A helical minibinder against a Burkholderia multivorans bacteriophage protein

The surface that the binder covers on this bacteriophage protein from Burkholderia multivorans is made of beta strands and neighboring loops, with aromatic and aliphatic side chains lying among acidic ones. All structures and binding effects described here are computed, and none has been checked by experiment.

Target sequence: MSLTPYMERPLNGGVQKLYRFENGFGASVVQHEFSYGGDTGQWELAVIRFDGDEWYLEYGTDITDDVIGRLDWDEVESLLSQISALQSA

Starting binder sequence: QSARFRRALRQLRKQKKHIQDFAERMKAKGGDPELIKLMEEQVELLRKALEDEDLDEEAAVNIVKRIRDFIDAHNVHP

Here is the predicted structure of the unmutated complex.
């Protein structure tokens, strides 16, 4: 399945990709100067929850209770798939 | 304590850790000292809130929102 970002924007000399899924969850996926692993081309992912057009960090899922850094893209895609499979809160 | 209050407190702790860790990485890489100072002020605000025995649910939720606004305004998202 092709994963298309809900939004992609420049951030801190790099990029932020936001993903939004139908279950109300999503992800913030960043790579920039100050992200975990950003200086080596790695990614940092946080699980987010949407409320309308606003989003906020969600730390309460079984996927993670914190931000996950130093990810390669295959690992990001795996996490995105897991987030998309979460049951609605 | 209600479940909503406990979730707000967890958010405050995670926001504090995030902002503190981000500021430390900025220091290590010679980032903007004015932004670093502002971020350290948010960490101190969060520390005080988490130690405040009189903090209630409404105040905790409001602080979560204010820190979220800070993160958005300064582009310090995780």
């Amino acid at each position: 399945m092709s994963l298309t970002p809900y939004m992609e924007r420049p951030l801190n000399g790099g990029v932020q990709k936001l993903y939004r899924f139908e279950n109300g969850f999503g992800a913030s996926v960043v790579q920039h100067e100050f992200s975990y692993g950003g200086d080596t081309g790695q990614w940092e992912l946080a699980v987010i929850r949407f409320d309308g057009d606003e989003w906020y960090l969600e730390y309460g899922t079984d996927i993670t209770d914190d931000v996950i850094g130093r990810l390669d893209w295959d690992e990001v895609e795996s996490l995105l798939s897991q987030i998309s499979a979460l049951q609605s809160a | 304590q209600s479940a909503r209050f406990r979730r707000a407190l967890r958010q405050l702790r995670k926001q504090k850790k995030h902002i503190q860790d981000f500021a430390e990485r900025m220091k290590a890489k010679g980032g903007d000292p004015e932004l670093i100072k502002l971020m350290e002020e948010q960490v101190e605000l969060l520390r005080k809130a988490l130690e405040d025995e009189d903090l209630d649910e409404e105040a905790a939720v409001n602080i979560v929102k204010r820190i979220r606004d800070f993160i958005d305004a300064h582009n310090v998202h995780p």

The starting binder has 78 residues and three helices, and cannot be placed reliably on the target. Each step mutates the working design, the best so far, and is compared with it.

The first step combines K14G, R68I and P78N, and is predicted to stabilize the complex greatly. The binder now takes a definite position. G14 in helix 1 grazes target Y59, and I68 in helix 3 rests on target Y56. The terminal N78 hydrogen-bonds to target S28, H32 and E44 and lies against V30 and A46. No mutation can be credited alone, and all three are carried forward.

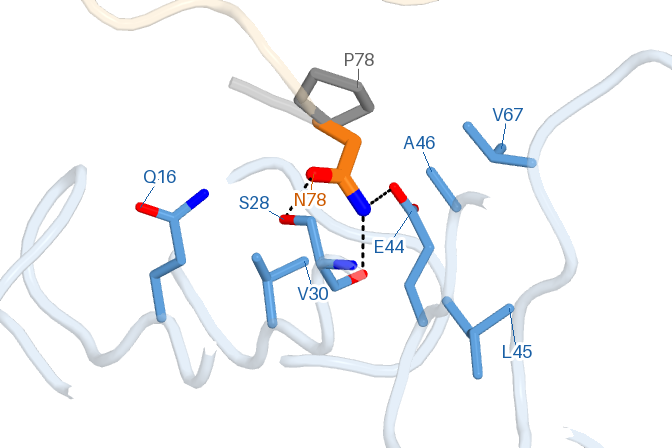
P78N near target S28, V30, E44 and A46, with the old side chain gray, the new one orange and target residues blue. Here and below, any dashes link polar atoms that lie close in one sampled model; a bond that most other predictions lack is treated as absent in the text.

With R7Y, Q15W and R25M, the binder is predicted to bind far more weakly, and its placement becomes uncertain. In the working design, R7 forms a salt bridge with target E58, while R25 pairs with target E44 and hydrogen-bonds to Y36 and the F34 backbone. Removing both positive charges plausibly contributes to the loss.

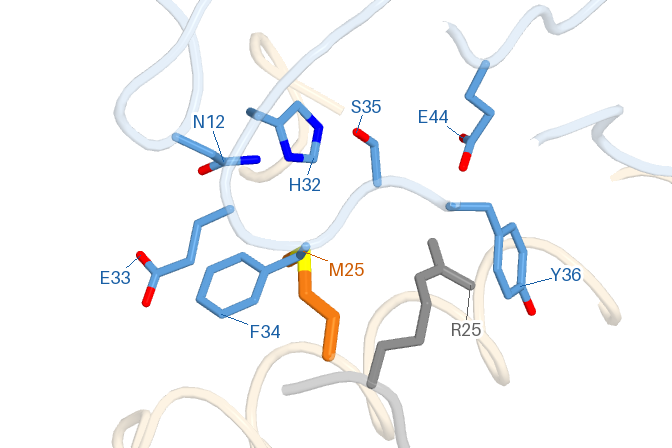
R25M, overlaid on the earlier pose, near target F34, Y36 and E44.

D21E, V43I and N78E together are predicted to destabilize the complex strongly. Binder position 21 stays negative beside target D66, and position 43 makes no lasting contact. E78 still hydrogen-bonds to target S28 but loses the bond to E44, which its carboxylate may now repel.

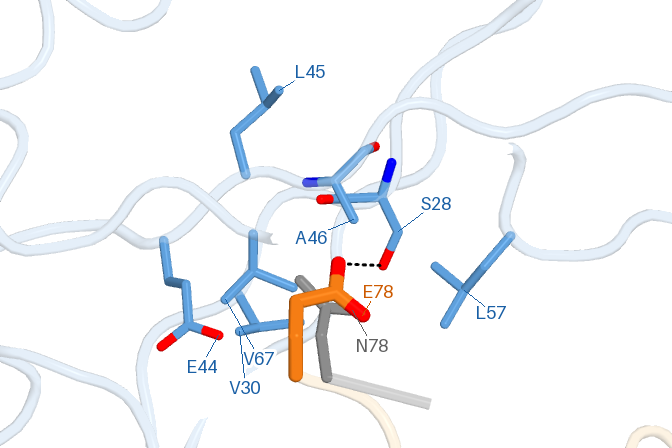
N78E among target S28, V30, E44 and A46.

R25F alone is predicted to bind much more weakly, leaving no dependable pose. A phenyl ring could pack against target Y36, but it offers neither a charge for E44 nor hydrogen-bond donors. This site appears to need the polar end of arginine.

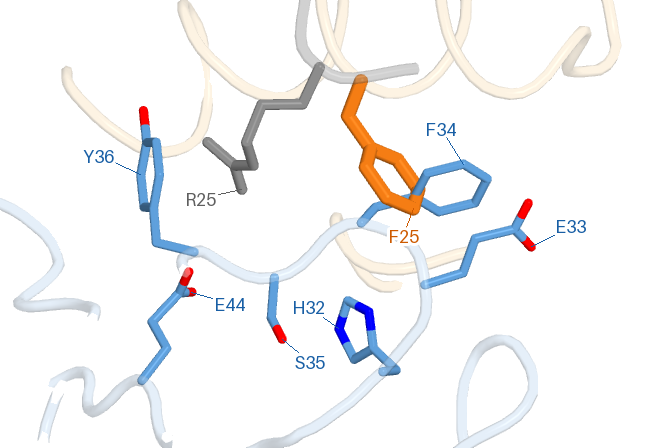
R25F, overlaid on the earlier pose, beside target F34, Y36 and E44.

The next step, I68T, N75R and N78S, is predicted to destabilize the complex severely. T68 scarcely reaches target Y56, and S78 gives up packing on target V30 and A46. R75 replaces a hydrogen bond to target R9 with a potentially repulsive pairing of positive charges. Binder R25 also loses its salt bridge.

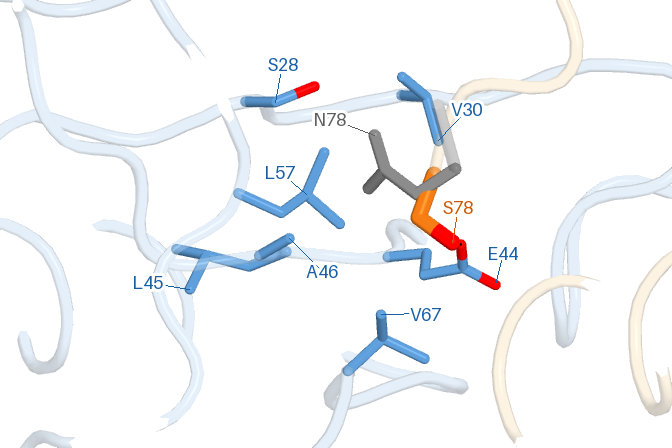
N78S near target S28, E44 and V67.

A variant carrying R10T, Q11Y and G31T is predicted to bind far more weakly and has no settled position. Binder R10 and G31 only skim the target, whereas Q11 hydrogen-bonds to the backbone of target L57 and Y59. Losing this amide is a likely cause, though the step does not isolate it.

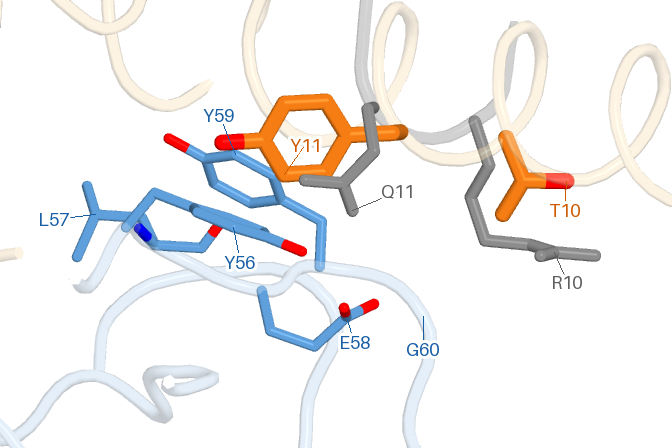
Q11Y and R10T, overlaid on the earlier pose, along target L57, E58, Y59 and G60.

Combining R6K, G14K and N78Q is predicted to destabilize the complex greatly, and the pose is again uncertain. Binder R6 has no persistent contact to lose. Restoring lysine at 14 may crowd target Y59, and the longer Q78 may misplace its amide.

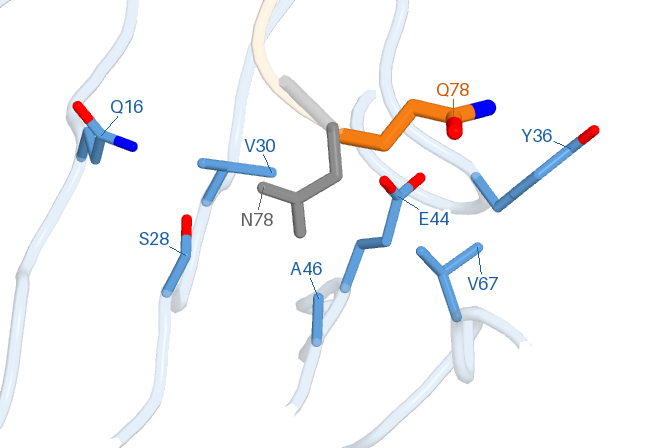
N78Q with target S28, V30, E44 and A46.

The single mutation M39A, in helix 2, is predicted to make binding much weaker. Neither side chain steadily touches the target, so direct contacts do not explain this. Binder R25 loses its hydrogen bond to target Y36, perhaps through altered packing between the helices.

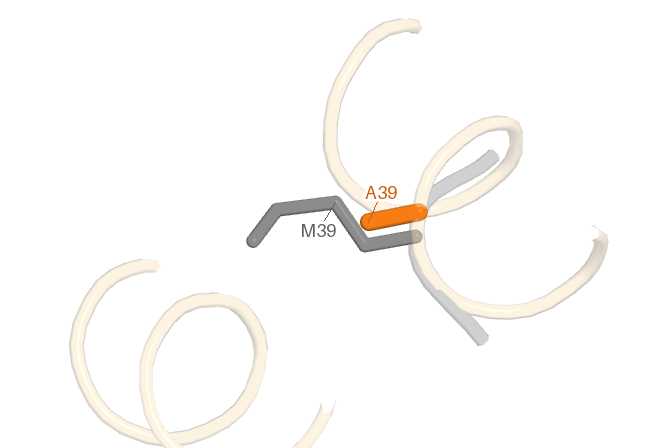
M39A, with no target residue near enough to be drawn.

G14I, Q15Y and R25K are predicted to destabilize the complex markedly. K25 preserves the salt bridge to target E44, while I14 and Y15 add packing around target Y56, L57 and Y59. Binder Q11, however, loses its hydrogen bonds to the target backbone, suggesting that the added bulk displaces a more valuable interaction.

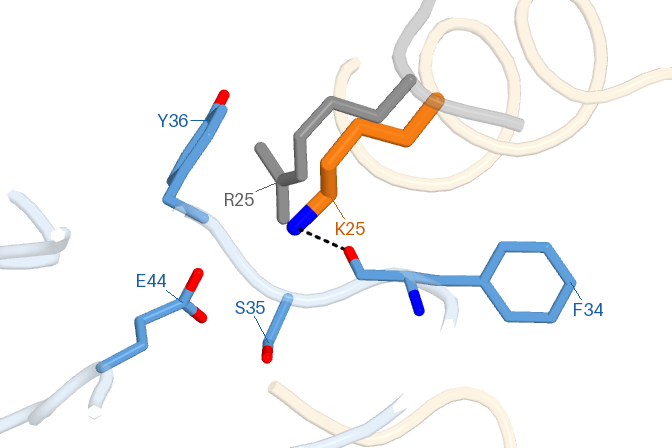
R25K beside target F34, Y36 and E44.

With G14N, N75S and N78A, much weaker binding is predicted. N14 gains a hydrogen bond to the backbone of target L57, but binder Q11 loses its bond to target Y59. In the binder's tail, S75 no longer bonds to target R9, nor A78 to target E44. Any of these losses could contribute.

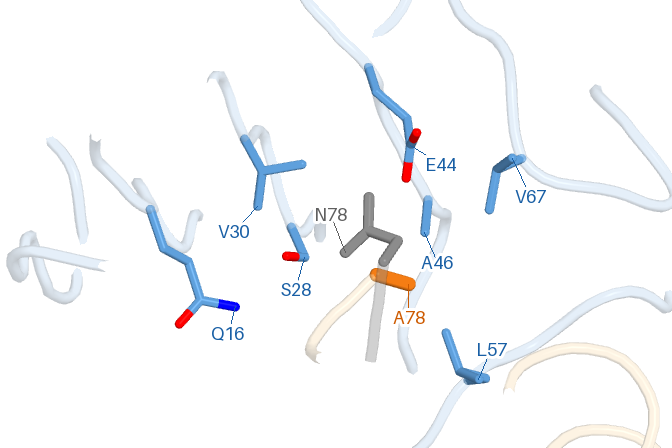
N78A near target S28, V30 and E44.

G14L by itself is predicted to destabilize the complex sharply, and no reliable placement remains. Although glycine hardly meets target Y59, its small size may let helix 1 approach closely. That reading also fits the variants with lysine, isoleucine or asparagine here.

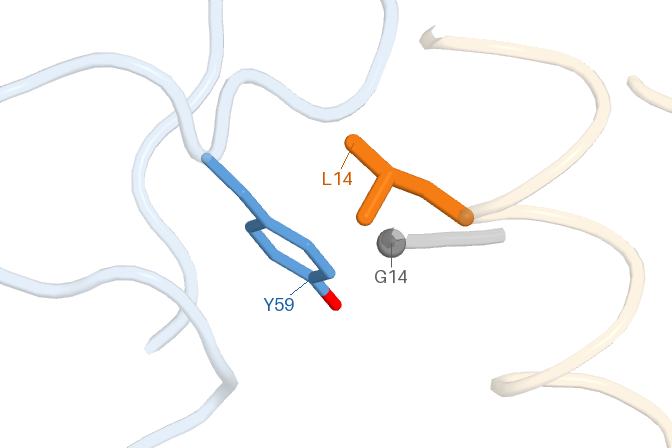
G14L next to target Y59.

The F22V variant is predicted to bind far more weakly. The ring of F22, in helix 1, lies against target F34, whereas the shorter valine holds no steady contact. Binder R25 also loses its hydrogen bond to target Y36, so the aromatic pairing may support neighboring interactions.

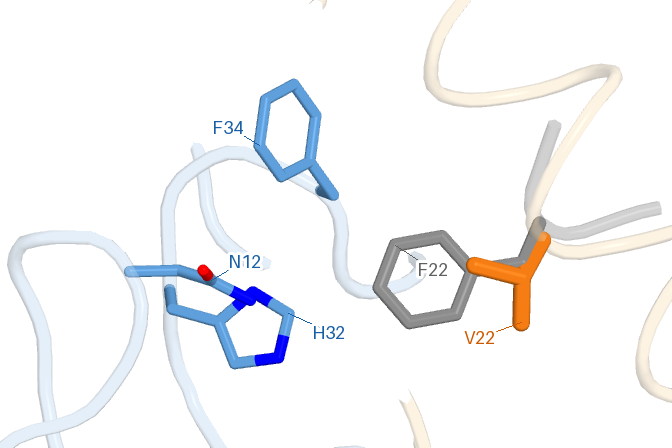
F22V near target H32 and F34.

N78G is predicted to stabilize the complex, and it enters the working design. Glycine surrenders the hydrogen bonds of asparagine and only brushes the target. In exchange, binder F22 packs against target H32, binder I71 meets target L57, and the backbone of binder H77 bonds to target H32. A terminus without a side chain may let these residues settle better.

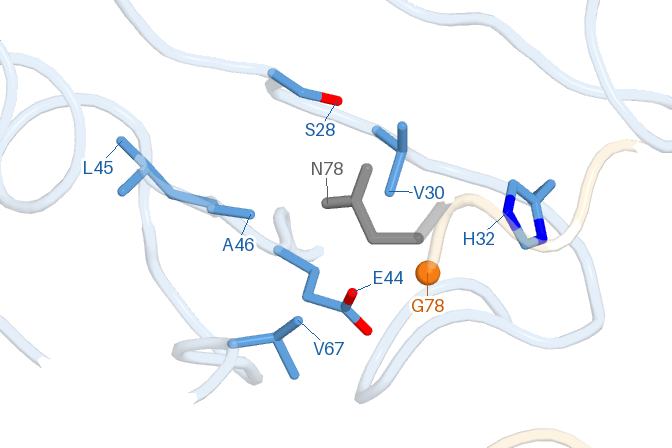
N78G among target S28, V30, H32 and E44.

I63L, H77Q and the reversal G78N are together predicted to destabilize the complex strongly. Binder position 63 stays out of contact, Q77 still touches target W55, and N78 regains bonds to target S28 and E44. The cost may lie elsewhere, as binder Q11 and Q15 lose their packing on target Y59, and binder I71 leaves target L57.

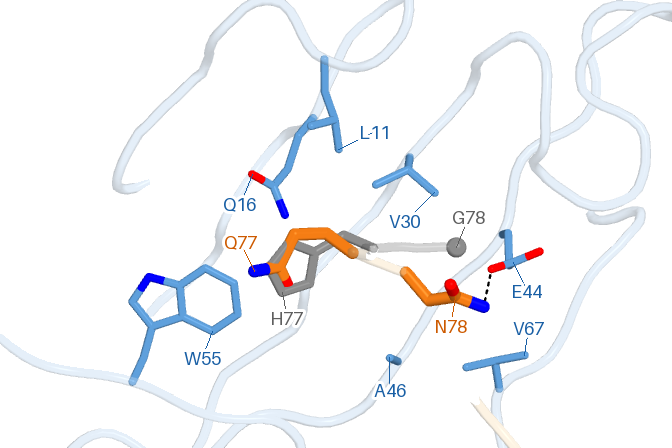
H77Q and G78N near target L11, E44, W55 and V67.

A binder with I68R, V76M and H77Q is predicted to bind much more weakly. R68 keeps the contact with target Y56, and M76 only grazes target L57. Q77 bonds to target R9 and S28 instead of H32, while binder F22 and I71 lose their recently gained packing. A rearranged tail may be responsible.

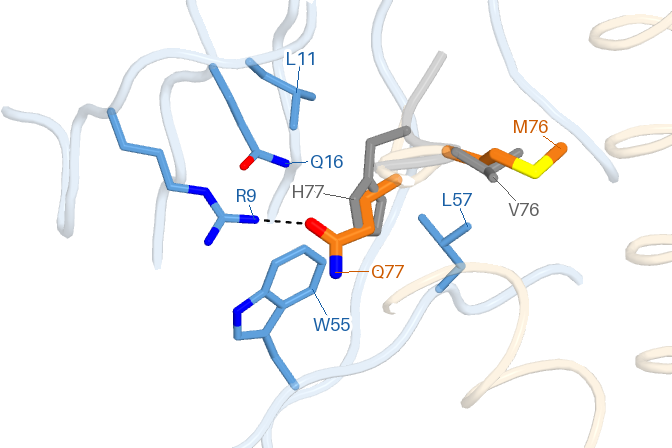
H77Q and V76M near target R9, W55 and L57.

Made alone, H77Q is predicted to destabilize the complex greatly, so it could account for both preceding results. Glutamine retains the backbone bond to target H32 and the contact with W55, yet binder Q11 and I71 lose packing. The local contacts give no clear explanation, although the flat imidazole may seat the tail better against the tryptophan.

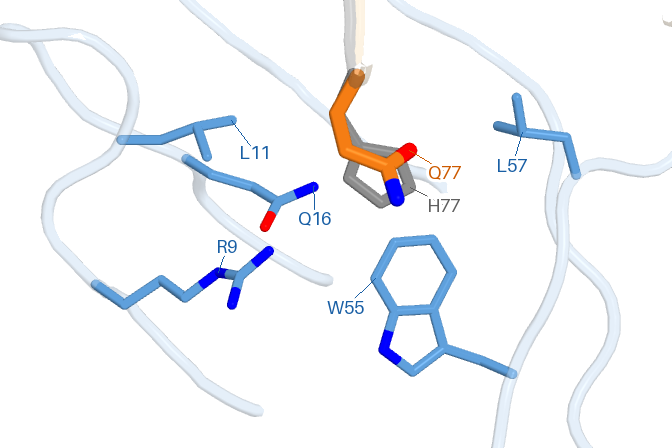
H77Q beside target L11 and W55.

K17R, in helix 1, leaves predicted binding about the same and is not kept. Both side chains form a salt bridge with target D66. Arginine adds packing and a hydrogen bond at target D65 without evident benefit, suggesting that either positive residue serves.

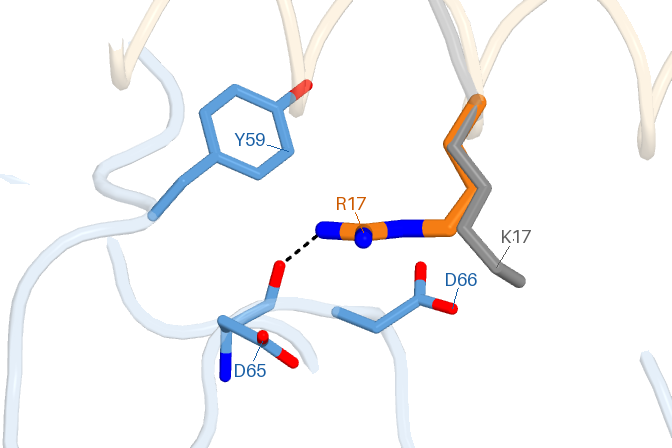
K17R near target D65 and D66.

With I68R alone, the predicted stability of the complex is essentially unchanged, and I68 stays. Arginine also rests on target Y56, probably through its aliphatic stem. This suggests that the gain in the first step owes more to binder positions 14 and 78.

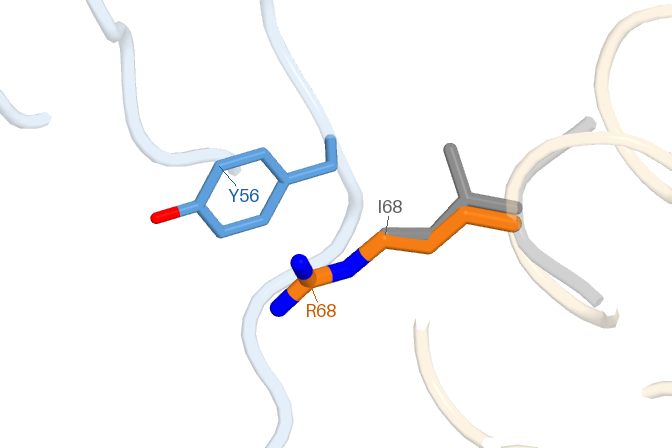
I68R against target Y56.

Q11V, G31Y and N75W give a binder that is predicted to bind far more weakly, in a different pose. V11 and W75 both contact target F34, while Y31 finds no steady partner. Valine cannot reproduce the hydrogen bonds from glutamine to target L57 and Y59, which may free helix 1 to move.

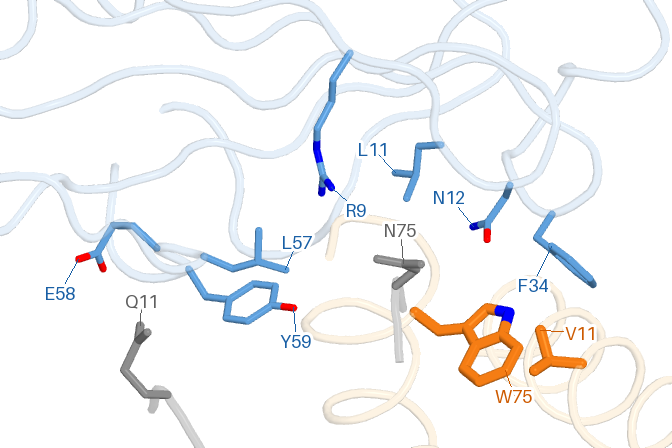
N75W and Q11V with target N12, F34, L57 and Y59.

The best design overall comes from the N78G step. It differs from the start by K14G, R68I and P78G, has a confidently modeled interface, and is predicted to bind far more tightly than the starting binder.

Final binder sequence: QSARFRRALRQLRGQKKHIQDFAERMKAKGGDPELIKLMEEQVELLRKALEDEDLDEEAAVNIVKRIIDFIDAHNVHG

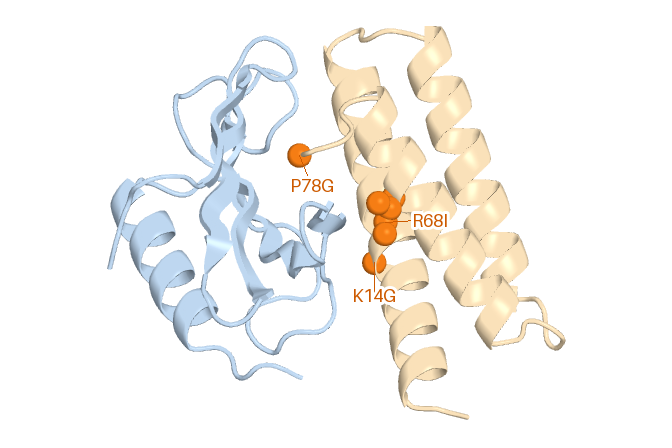
The final complex, with the target pale blue, the binder pale orange and side chains that differ from the start as orange spheres.

Against this target, the predictions favor a first helix with glutamine at 11 to bond to the backbone of target L57 and Y59, glycine at 14 to leave room, and phenylalanine at 22 against target H32 and F34. Positive side chains match the acidic surface: lysine or arginine at 17 for target D66, arginine at 25 for target E44, and lysine at 29, never varied, for target D39. In helix 3, I71 rests on target L57, and position 68 accepts isoleucine or arginine. The favored tail has asparagine at 75 by target L11 and N12, histidine at 77 on target W55, and glycine at 78.

The predictions disfavor bulk at binder position 14, an uncharged residue at 25, glutamine at 77, and trimming F22 or M39, even though the latter lies outside the interface. They also caution against placing like charges near target R9 or E44, and against gaining packing at the expense of the hydrogen bonds made by binder Q11.